# Antibody Fv variants against the enamine deaminase RidA

The target, RidA: MPLLRKQYPDIAPAGPTYSRSVIAGNMMFISGCTARGTDSQGKSMLEQLDVTLGRLVAVAAAEGAGPGSFAKITCFVTSIADYQLDSDRLEELFATHFQEEYPANSLIEISALAEPGLDVEVEAVVILE

The starting Fv: VH: QVQLQESGPGLVKPSETLSLTCTVSGFPVDRGSWHWVRQAPGKGLEWLGVIFGGKYPNYNTPFTSRLTISVDTSKNQFSLKLSSVTAADTAVYYCARRYEEALEHWGQGTLVTVSS VL: EIVLTQSPDFQSVTPKEKVTITCRASQSVLFNLHWYQQKPDQSPKLLIKHASTLASGIPSRFSGSGSGTDFTLTINSLEAEDAATYYCQQSESLPLTFGQGTKLEIK

The predicted pose of the binder on its target:
Amino acid sequence: MPLLRKQYPDIAPAGPTYSRSVIAGNMMFISGCTARGTDSQGKSMLEQLDVTLGRLVAVAAAEGAGPGSFAKITCFVTSIADYQLDSDRLEELFATHFQEEYPANSLIEISALAEPGLDVEVEAVVILE
Amino acid sequence: QVQLQESGPGLVKPSETLSLTCTVSGFPVDRGSWHWVRQAPGKGLEWLGVIFGGKYPNYNTPFTSRLTISVDTSKNQFSLKLSSVTAADTAVYYCARRYEEALEHWGQGTLVTVSS
Amino acid sequence: EIVLTQSPDFQSVTPKEKVTITCRASQSVLFNLHWYQQKPDQSPKLLIKHASTLASGIPSRFSGSGSGTDFTLTINSLEAEDAATYYCQQSESLPLTFGQGTKLEIK
Repeated sequence: MPLLRKQYPDIAPAGPTYSRSVIAGNMMFISGCTARGTDSQGKSMLEQLDVTLGRLVAVAAAEGAGPGSFAKITCFVTSIADYQLDSDRLEELFATHFQEEYPANSLIEISALAEPGLDVEVEAVVILE
Repeated sequence: QVQLQESGPGLVKPSETLSLTCTVSGFPVDRGSWHWVRQAPGKGLEWLGVIFGGKYPNYNTPFTSRLTISVDTSKNQFSLKLSSVTAADTAVYYCARRYEEALEHWGQGTLVTVSS
Repeated sequence: EIVLTQSPDFQSVTPKEKVTITCRASQSVLFNLHWYQQKPDQSPKLLIKHASTLASGIPSRFSGSGSGTDFTLTINSLEAEDAATYYCQQSESLPLTFGQGTKLEIK
């Protein structure tokens, strides 16, 4: 099965050792997105999460997939306490980006991300038609 | 539209602290990333450091012991302090804002001369 | 740290000619390479972002290409106002780094 490897520099620029997405048949794997390079880098974790989920949805949309096609995400955060600080806002963000068709999700606390001021990274698996 | 302007003394004595301020209009200084870049006379551009979100600095390796970048949100300014200067620190100093990964907005630059 | 090496350091050129400037990175930066123009006594001005995307307000005679380690800035049909120093800059990793510059003068 051939793998299609793609970059989306205008949505979520990637680095030289990975693809922004890899497509295998009807499965699309999106490498972890952050708020890197945006005006939200260095702001609250939930503000960064908003940008990050928006990037994931936009990358999927570039391949014709809507928010309801997200099968799995994994959230890497530098502080679970910060992630849970405002549960109403968190619920609102997920409902907005996934239109209440929520993917399977794992939440994991980590020591750091690639640049100063980054507090959340999210990777995804999307099912294409 | 975002505008940046450097200010500070043009002459600094060796061993003293070089201190510059960048005044930002059209965008809040506690959002985004704010950079300092310098250019010695007749030389190329040298990146000094950045501050992200008004509170997360990162400095170029040669400057980690001498450089401080900070933000004053009440004045919408960010600043550079470079301690223990020598003649090698004589340069035009630019402030800049990163937008879409590139340094899109630049100040006009200010010459700082280090001399007795 | 990622070192960027430009070529040539200096070029004297005739108006209307095509000019090519190269930038080589010491390790891959994928598309995270930008180009700036600096005229005498002026601040740098962004020309090209992400290797090939023309910045707002920049004339179409400027173009960029490349990925990974090898990048090219091209000026098709040079104009007198293009006399300047040109810098490449990578944003793949901190510290941000610039090439040493390429100075273009008009014959």

The site is mostly loops. The heavy chain meets target D39 to K43, the light chain covers target Q7, A14 to P16 and R36, and both reach the target's E115 to G117 loop.

Every structure and binding outcome here is computed rather than measured. Numbering is sequential along each chain, and antibody residues are labelled heavy or light. Each variant is compared with the incumbent, the best design so far.

## Heavy R98L

Heavy R98L is flagged as probably far looser than the starting design. The arginine, in CDR-H3, hydrogen-bonds to target Q41 and forms a salt bridge with target E115. Leucine can do neither, but the variant cannot be placed reliably, so the cause is uncertain.

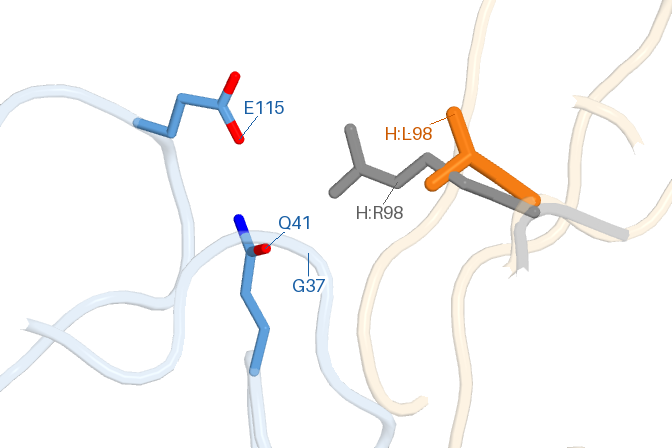
Heavy R98L laid onto the earlier pose, with the old side chain gray, the new one orange and target G37, Q41 and E115 blue. In every panel, a dashed line is a polar contact in that particular model; the text follows the consensus of the predictions, so the two can differ.

## Heavy R98Q and light L96Y

Heavy R98Q with light L96Y seems to help predicted binding, and becomes the incumbent. Glutamine gives up the arginine's polar contacts and only grazes target G37 and D39. Tyrosine brushes target R36 and E115, where leucine had no consistent partner.

Elsewhere, heavy G53 gains a backbone hydrogen bond with target Q41 and heavy E101 settles against target P13, while heavy D30 loses its salt bridge to target K43. The arginine is evidently dispensable here, though neither mutation can be credited alone.

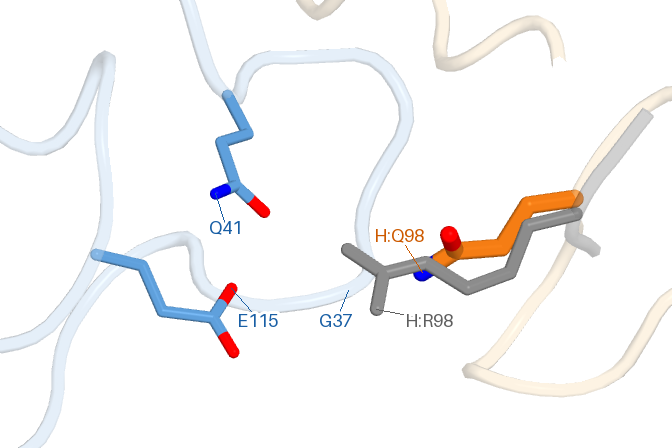
Heavy R98Q with target G37, Q41 and E115.

## Light S91E

For the light S91E variant, predicted binding deteriorates sharply. The serine, in CDR-L3, hydrogen-bonds through its backbone to target R36. The glutamate variant yields no trustworthy pose, so contacts cannot explain the drop.

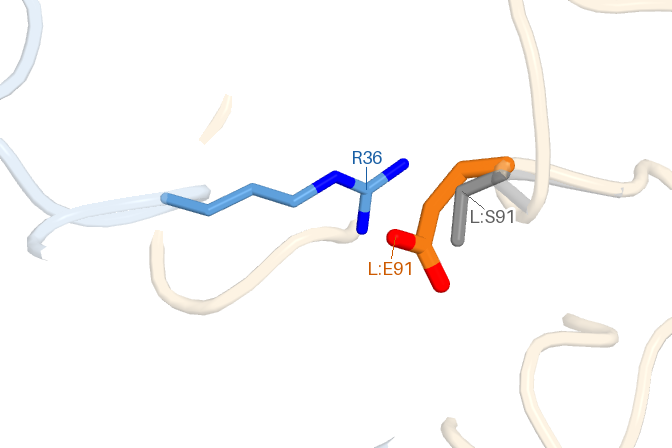
Light S91E laid onto the earlier pose, beside target R36.

## Light L30F

Light L30F gives a predicted affinity loss. Both side chains lie against target Q7, A14, G15 and P16, but the CDR-L1 neighbour, light F31, loses contact with target Q7. The larger ring may crowd it.

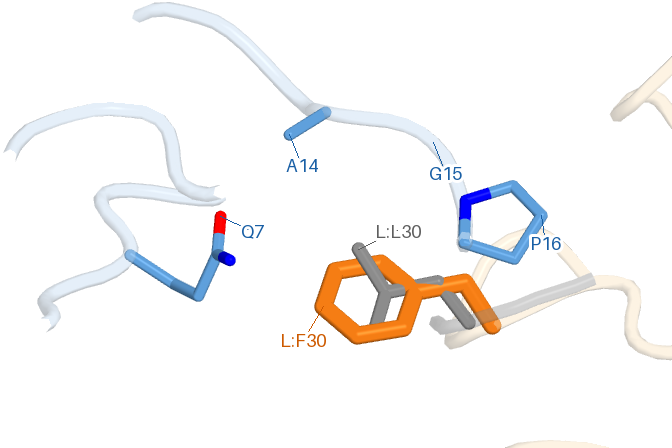
Light L30F with target Q7, A14, G15 and P16.

## Heavy G32H

Heavy G32H is predicted to bind far more loosely than the incumbent. The CDR-H1 glycine makes a backbone-to-backbone hydrogen bond with target D39. So close an approach may leave no room for a side chain, though the variant has no dependable model to confirm this.

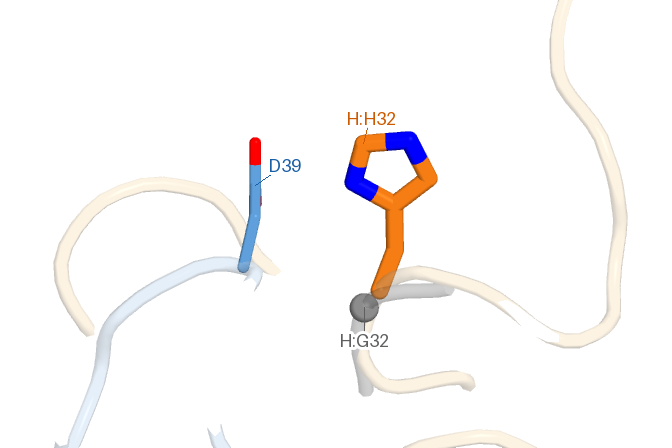
Heavy G32H with target D39.

## Heavy R31S

The heavy R31S change seems to help modelled binding, and is carried forward. Arginine rests on target K43 and pairs with target E47. Serine keeps the first contact and trades the salt bridge for a hydrogen bond to the backbone of target D39.

Heavy E101 also gains a backbone hydrogen bond with target G37, while heavy D30 loses its own to target K43. A small polar residue plausibly seats the heavy chain better on this loop.

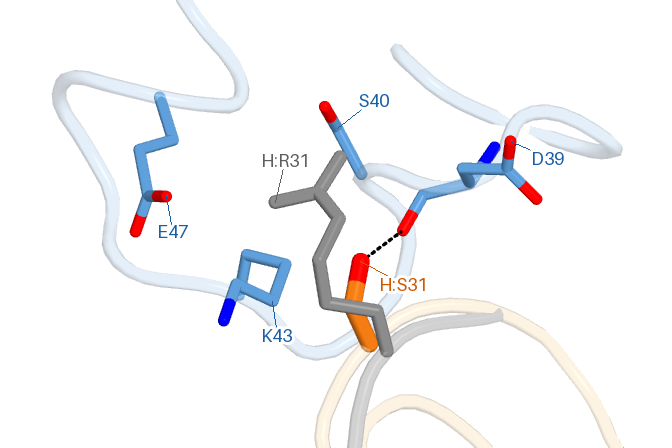
Heavy R31S with target D39, S40, K43 and E47.

## Heavy F27Y

For the heavy F27Y variant, predicted binding persists about unchanged, so the incumbent stays. Tyrosine keeps the ring's contact with target D39 and adds a hydrogen bond to it, which may only repay the cost of displacing water.

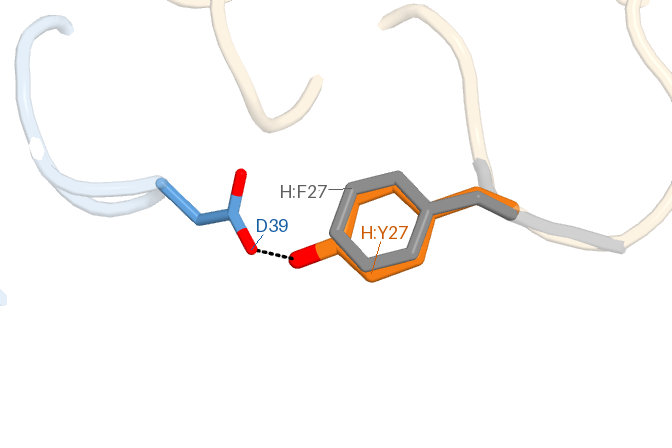
Heavy F27Y with target D39.

## Light L30F on the heavy R31S background

Light L30F again brings a predicted affinity loss. The ring covers the same four target residues as leucine, and light F31 again leaves target Q7. This time heavy E101 also loses its packing and backbone bond with target G37.

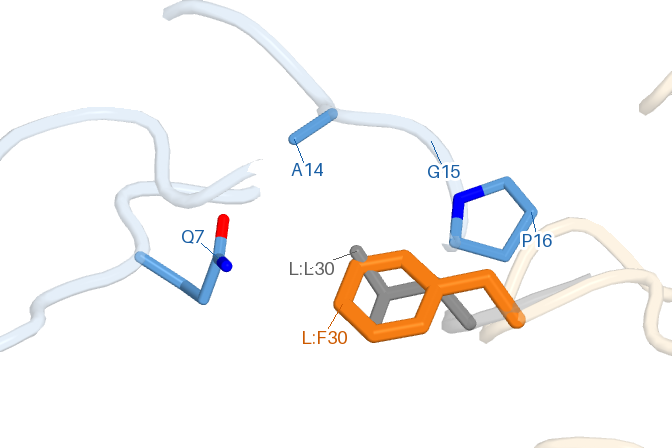
Light L30F beside target Q7, A14, G15 and P16.

## Light L30Q and light S91G

Light L30Q with light S91G is flagged as probably far looser than the incumbent. Glutamine hydrogen-bonds to the backbone of target G15 but gives up leucine's packing against target Q7 and A14. Glycine keeps serine's backbone bond to target R36. Light N32 loses its hydrogen bond to the backbone of target A14, and light H50 comes off target P13. Either mutation, or both, could be responsible.

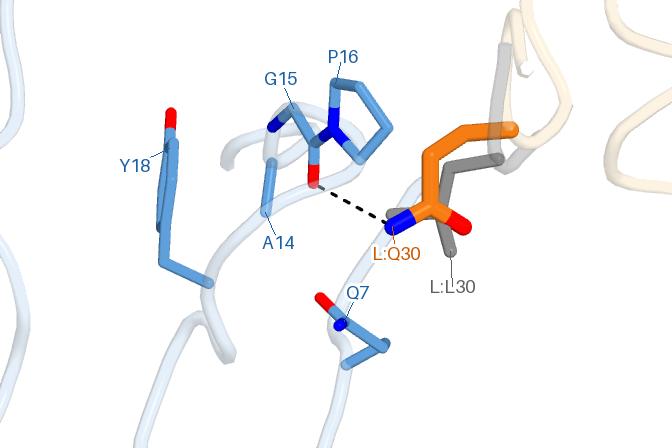
Light L30Q with target Q7, A14, G15, P16 and Y18.

## Heavy D30K and light L30F

Heavy D30K with light L30F seems to hurt predicted binding badly. The aspartate only skims target K43, and lysine finds no lasting contact. Phenylalanine keeps leucine's contacts, with light F31 once more off target Q7. Light L30F alone costs less on this incumbent, so the lysine probably adds to the damage, perhaps through repulsion from target K43.

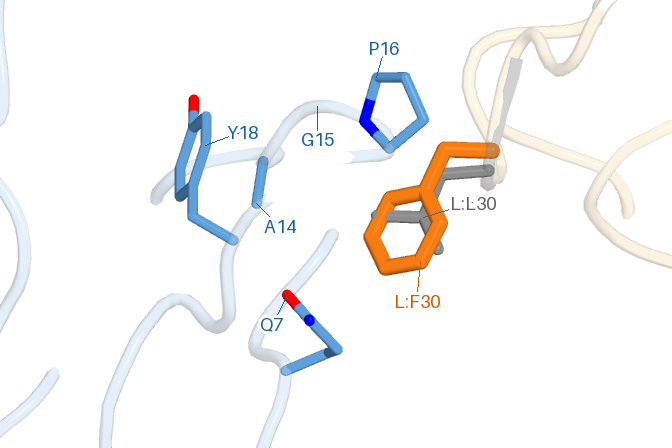
Light L30F with target Q7, A14, G15, P16 and Y18.

## Heavy F52P and heavy K55R

For the variant with heavy F52P and heavy K55R, computed binding deteriorates greatly. In the incumbent's CDR-H2, the phenylalanine lies against target Q41 and P116, while the lysine just reaches target G42. Proline removes the aromatic ring and may distort the backbone, but with two mutations and no reliable pose, that remains a guess.

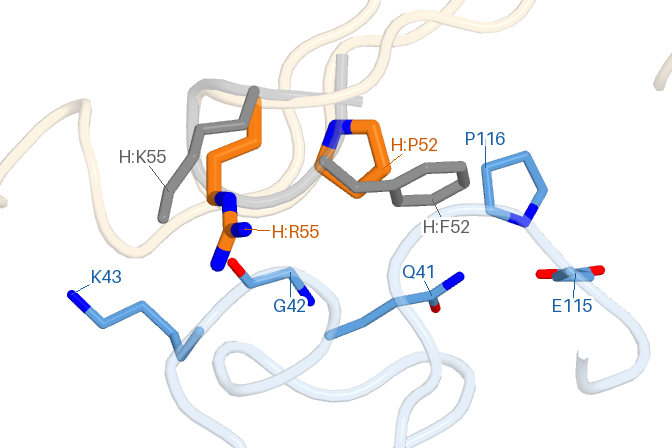
Heavy F52P and heavy K55R laid onto the earlier pose, with target Q41, G42, K43, E115 and P116.

## Light S91E on the heavy R31S background

Light S91E gives a predicted affinity gain and becomes the incumbent. Glutamate keeps serine's backbone bond to target R36 and adds a salt bridge to it, a likely source of the gain. Light H50 also picks up a hydrogen bond to target D10.

The same mutation fared far worse earlier, and the backgrounds differ only by heavy R31S. That serine may steady the pose enough for the charges to pair, though the contacts do not show how.

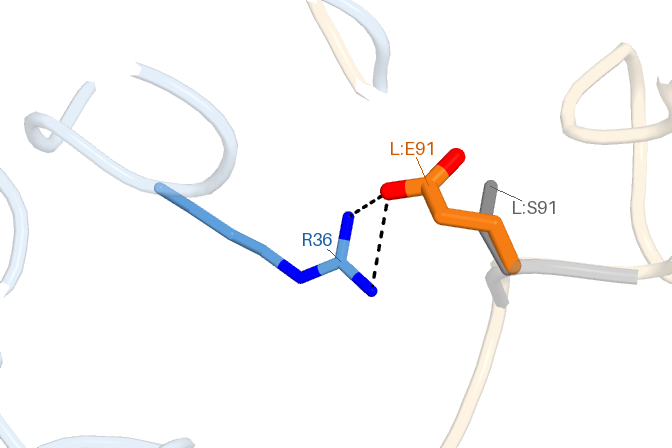
Light S91E with target R36.

## Light L30Q and light N32D

Light L30Q with light N32D is predicted to be looser than the incumbent. Glutamine again bonds to the backbone of target G15 and loses leucine's contact with target A14. Aspartate, lacking asparagine's amide donor, drops the hydrogen bond to the backbone of target A14 and only brushes target P13, A14 and R36. Light H50 also leaves target P13. The two mutations' effects cannot be separated.

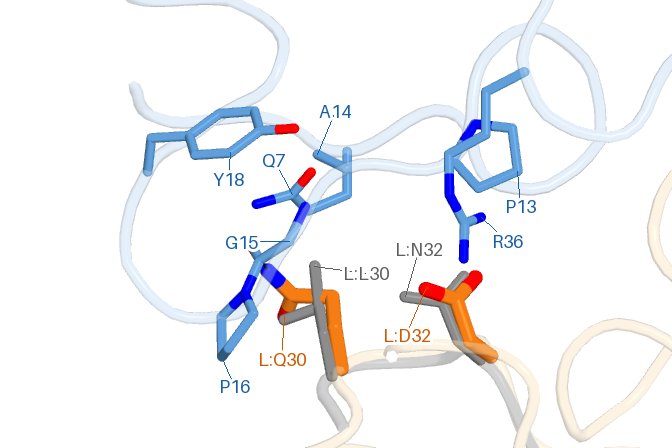
Light L30Q and light N32D with target Q7, P13 to P16, Y18 and R36.

## Light E92I

The light E92I change seems to hurt modelled binding. Isoleucine retains glutamate's contact with target P16 and backbone bond to target R36, and also touches target G15. However, light S28 leaves target P16 and light N32 loses its bond to target A14, suggesting that the branched side chain displaces CDR-L1.

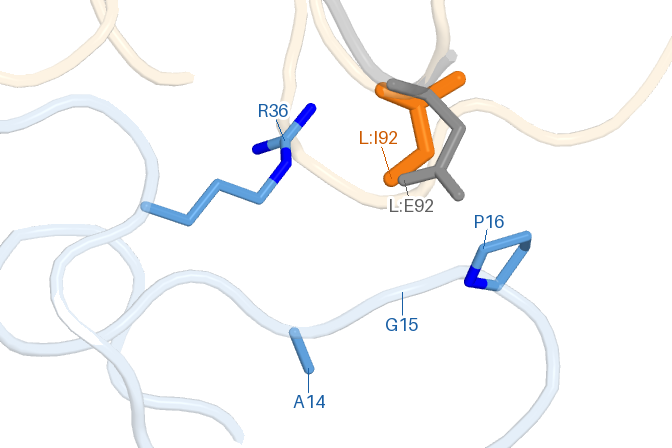
Light E92I with target A14, G15, P16 and R36.

## Light F31V

For the light F31V variant, binding is expected to deteriorate. Phenylalanine spans target Q7 and P9, whereas valine reaches only the proline. Light H50 loses hydrogen bonds to target P9 and D10, and light T53 stops packing against target D10. The ring may therefore help position CDR-L2.

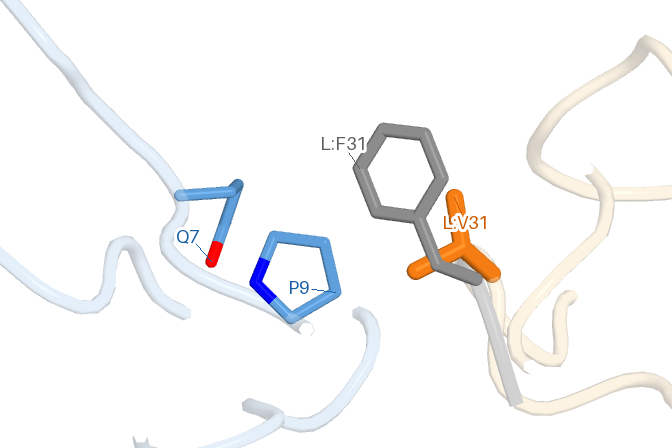
Light F31V with target Q7 and P9.

## Heavy E101F

Heavy E101F gives a predicted affinity loss. Phenylalanine preserves glutamate's contacts with target P13 and G37, including the backbone bond, but replaces a salt bridge to target R55, in a helix, with simple packing. Light H50 also loses its bond to target D10. Charge appears to matter more than bulk here.

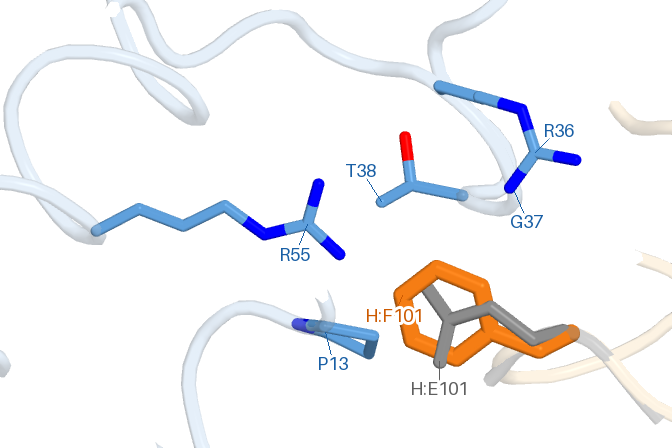
Heavy E101F with target P13, R36, G37, T38 and R55.

## The final design

The best of the series carries heavy R31S, heavy R98Q, light S91E and light L96Y. Its predicted binding ranks far above the start's, and its interface is modelled with confidence.

Its sequence: VH: QVQLQESGPGLVKPSETLSLTCTVSGFPVDSGSWHWVRQAPGKGLEWLGVIFGGKYPNYNTPFTSRLTISVDTSKNQFSLKLSSVTAADTAVYYCARQYEEALEHWGQGTLVTVSS VL: EIVLTQSPDFQSVTPKEKVTITCRASQSVLFNLHWYQQKPDQSPKLLIKHASTLASGIPSRFSGSGSGTDFTLTINSLEAEDAATYYCQQEESLPYTFGQGTKLEIK

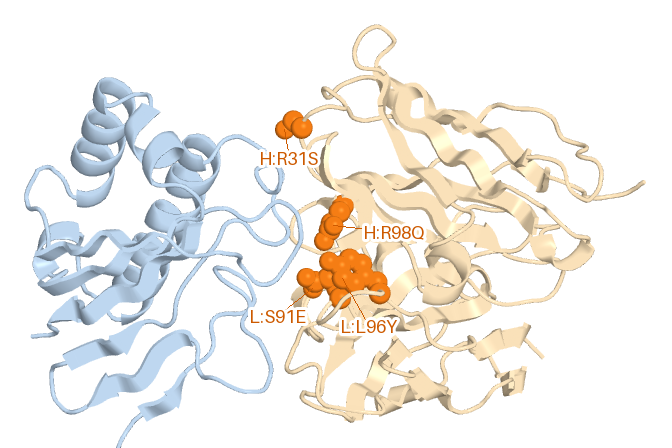
The final complex, with the target pale blue, the Fv pale orange and the side chains that differ from the start as orange spheres.

## What RidA wants from a binder

The predictions favor a close fit to the backbone of target R36 to Q41, with small residues at heavy S31 and G32 and a further backbone bond from heavy G53. They also favor selected charge pairs: heavy E101 with target R55 and, with heavy S31 present, light E91 with target R36. Heavy R97 pairs with target D39, and the heavy F52 and Y56 rings cover target P116, though none of these three is varied alone. Heavy position 27 takes phenylalanine or tyrosine, and heavy Q98 does well alongside light Y96.

Along target Q7 to P16, the models prefer aliphatic light L30, aromatic light F31, the amide of light N32 and glutamate over isoleucine at light 92, with light H50 and T53 bonding to target D10.

They disfavor bulk at heavy 32, leucine at heavy 98, phenylalanine at light 30 or heavy 101, and valine at light 31. Heavy K30, heavy P52, light Q30 and light D32 are suspect from paired mutations only. Above all, they argue against gaining one contact at the expense of those its neighbours already make.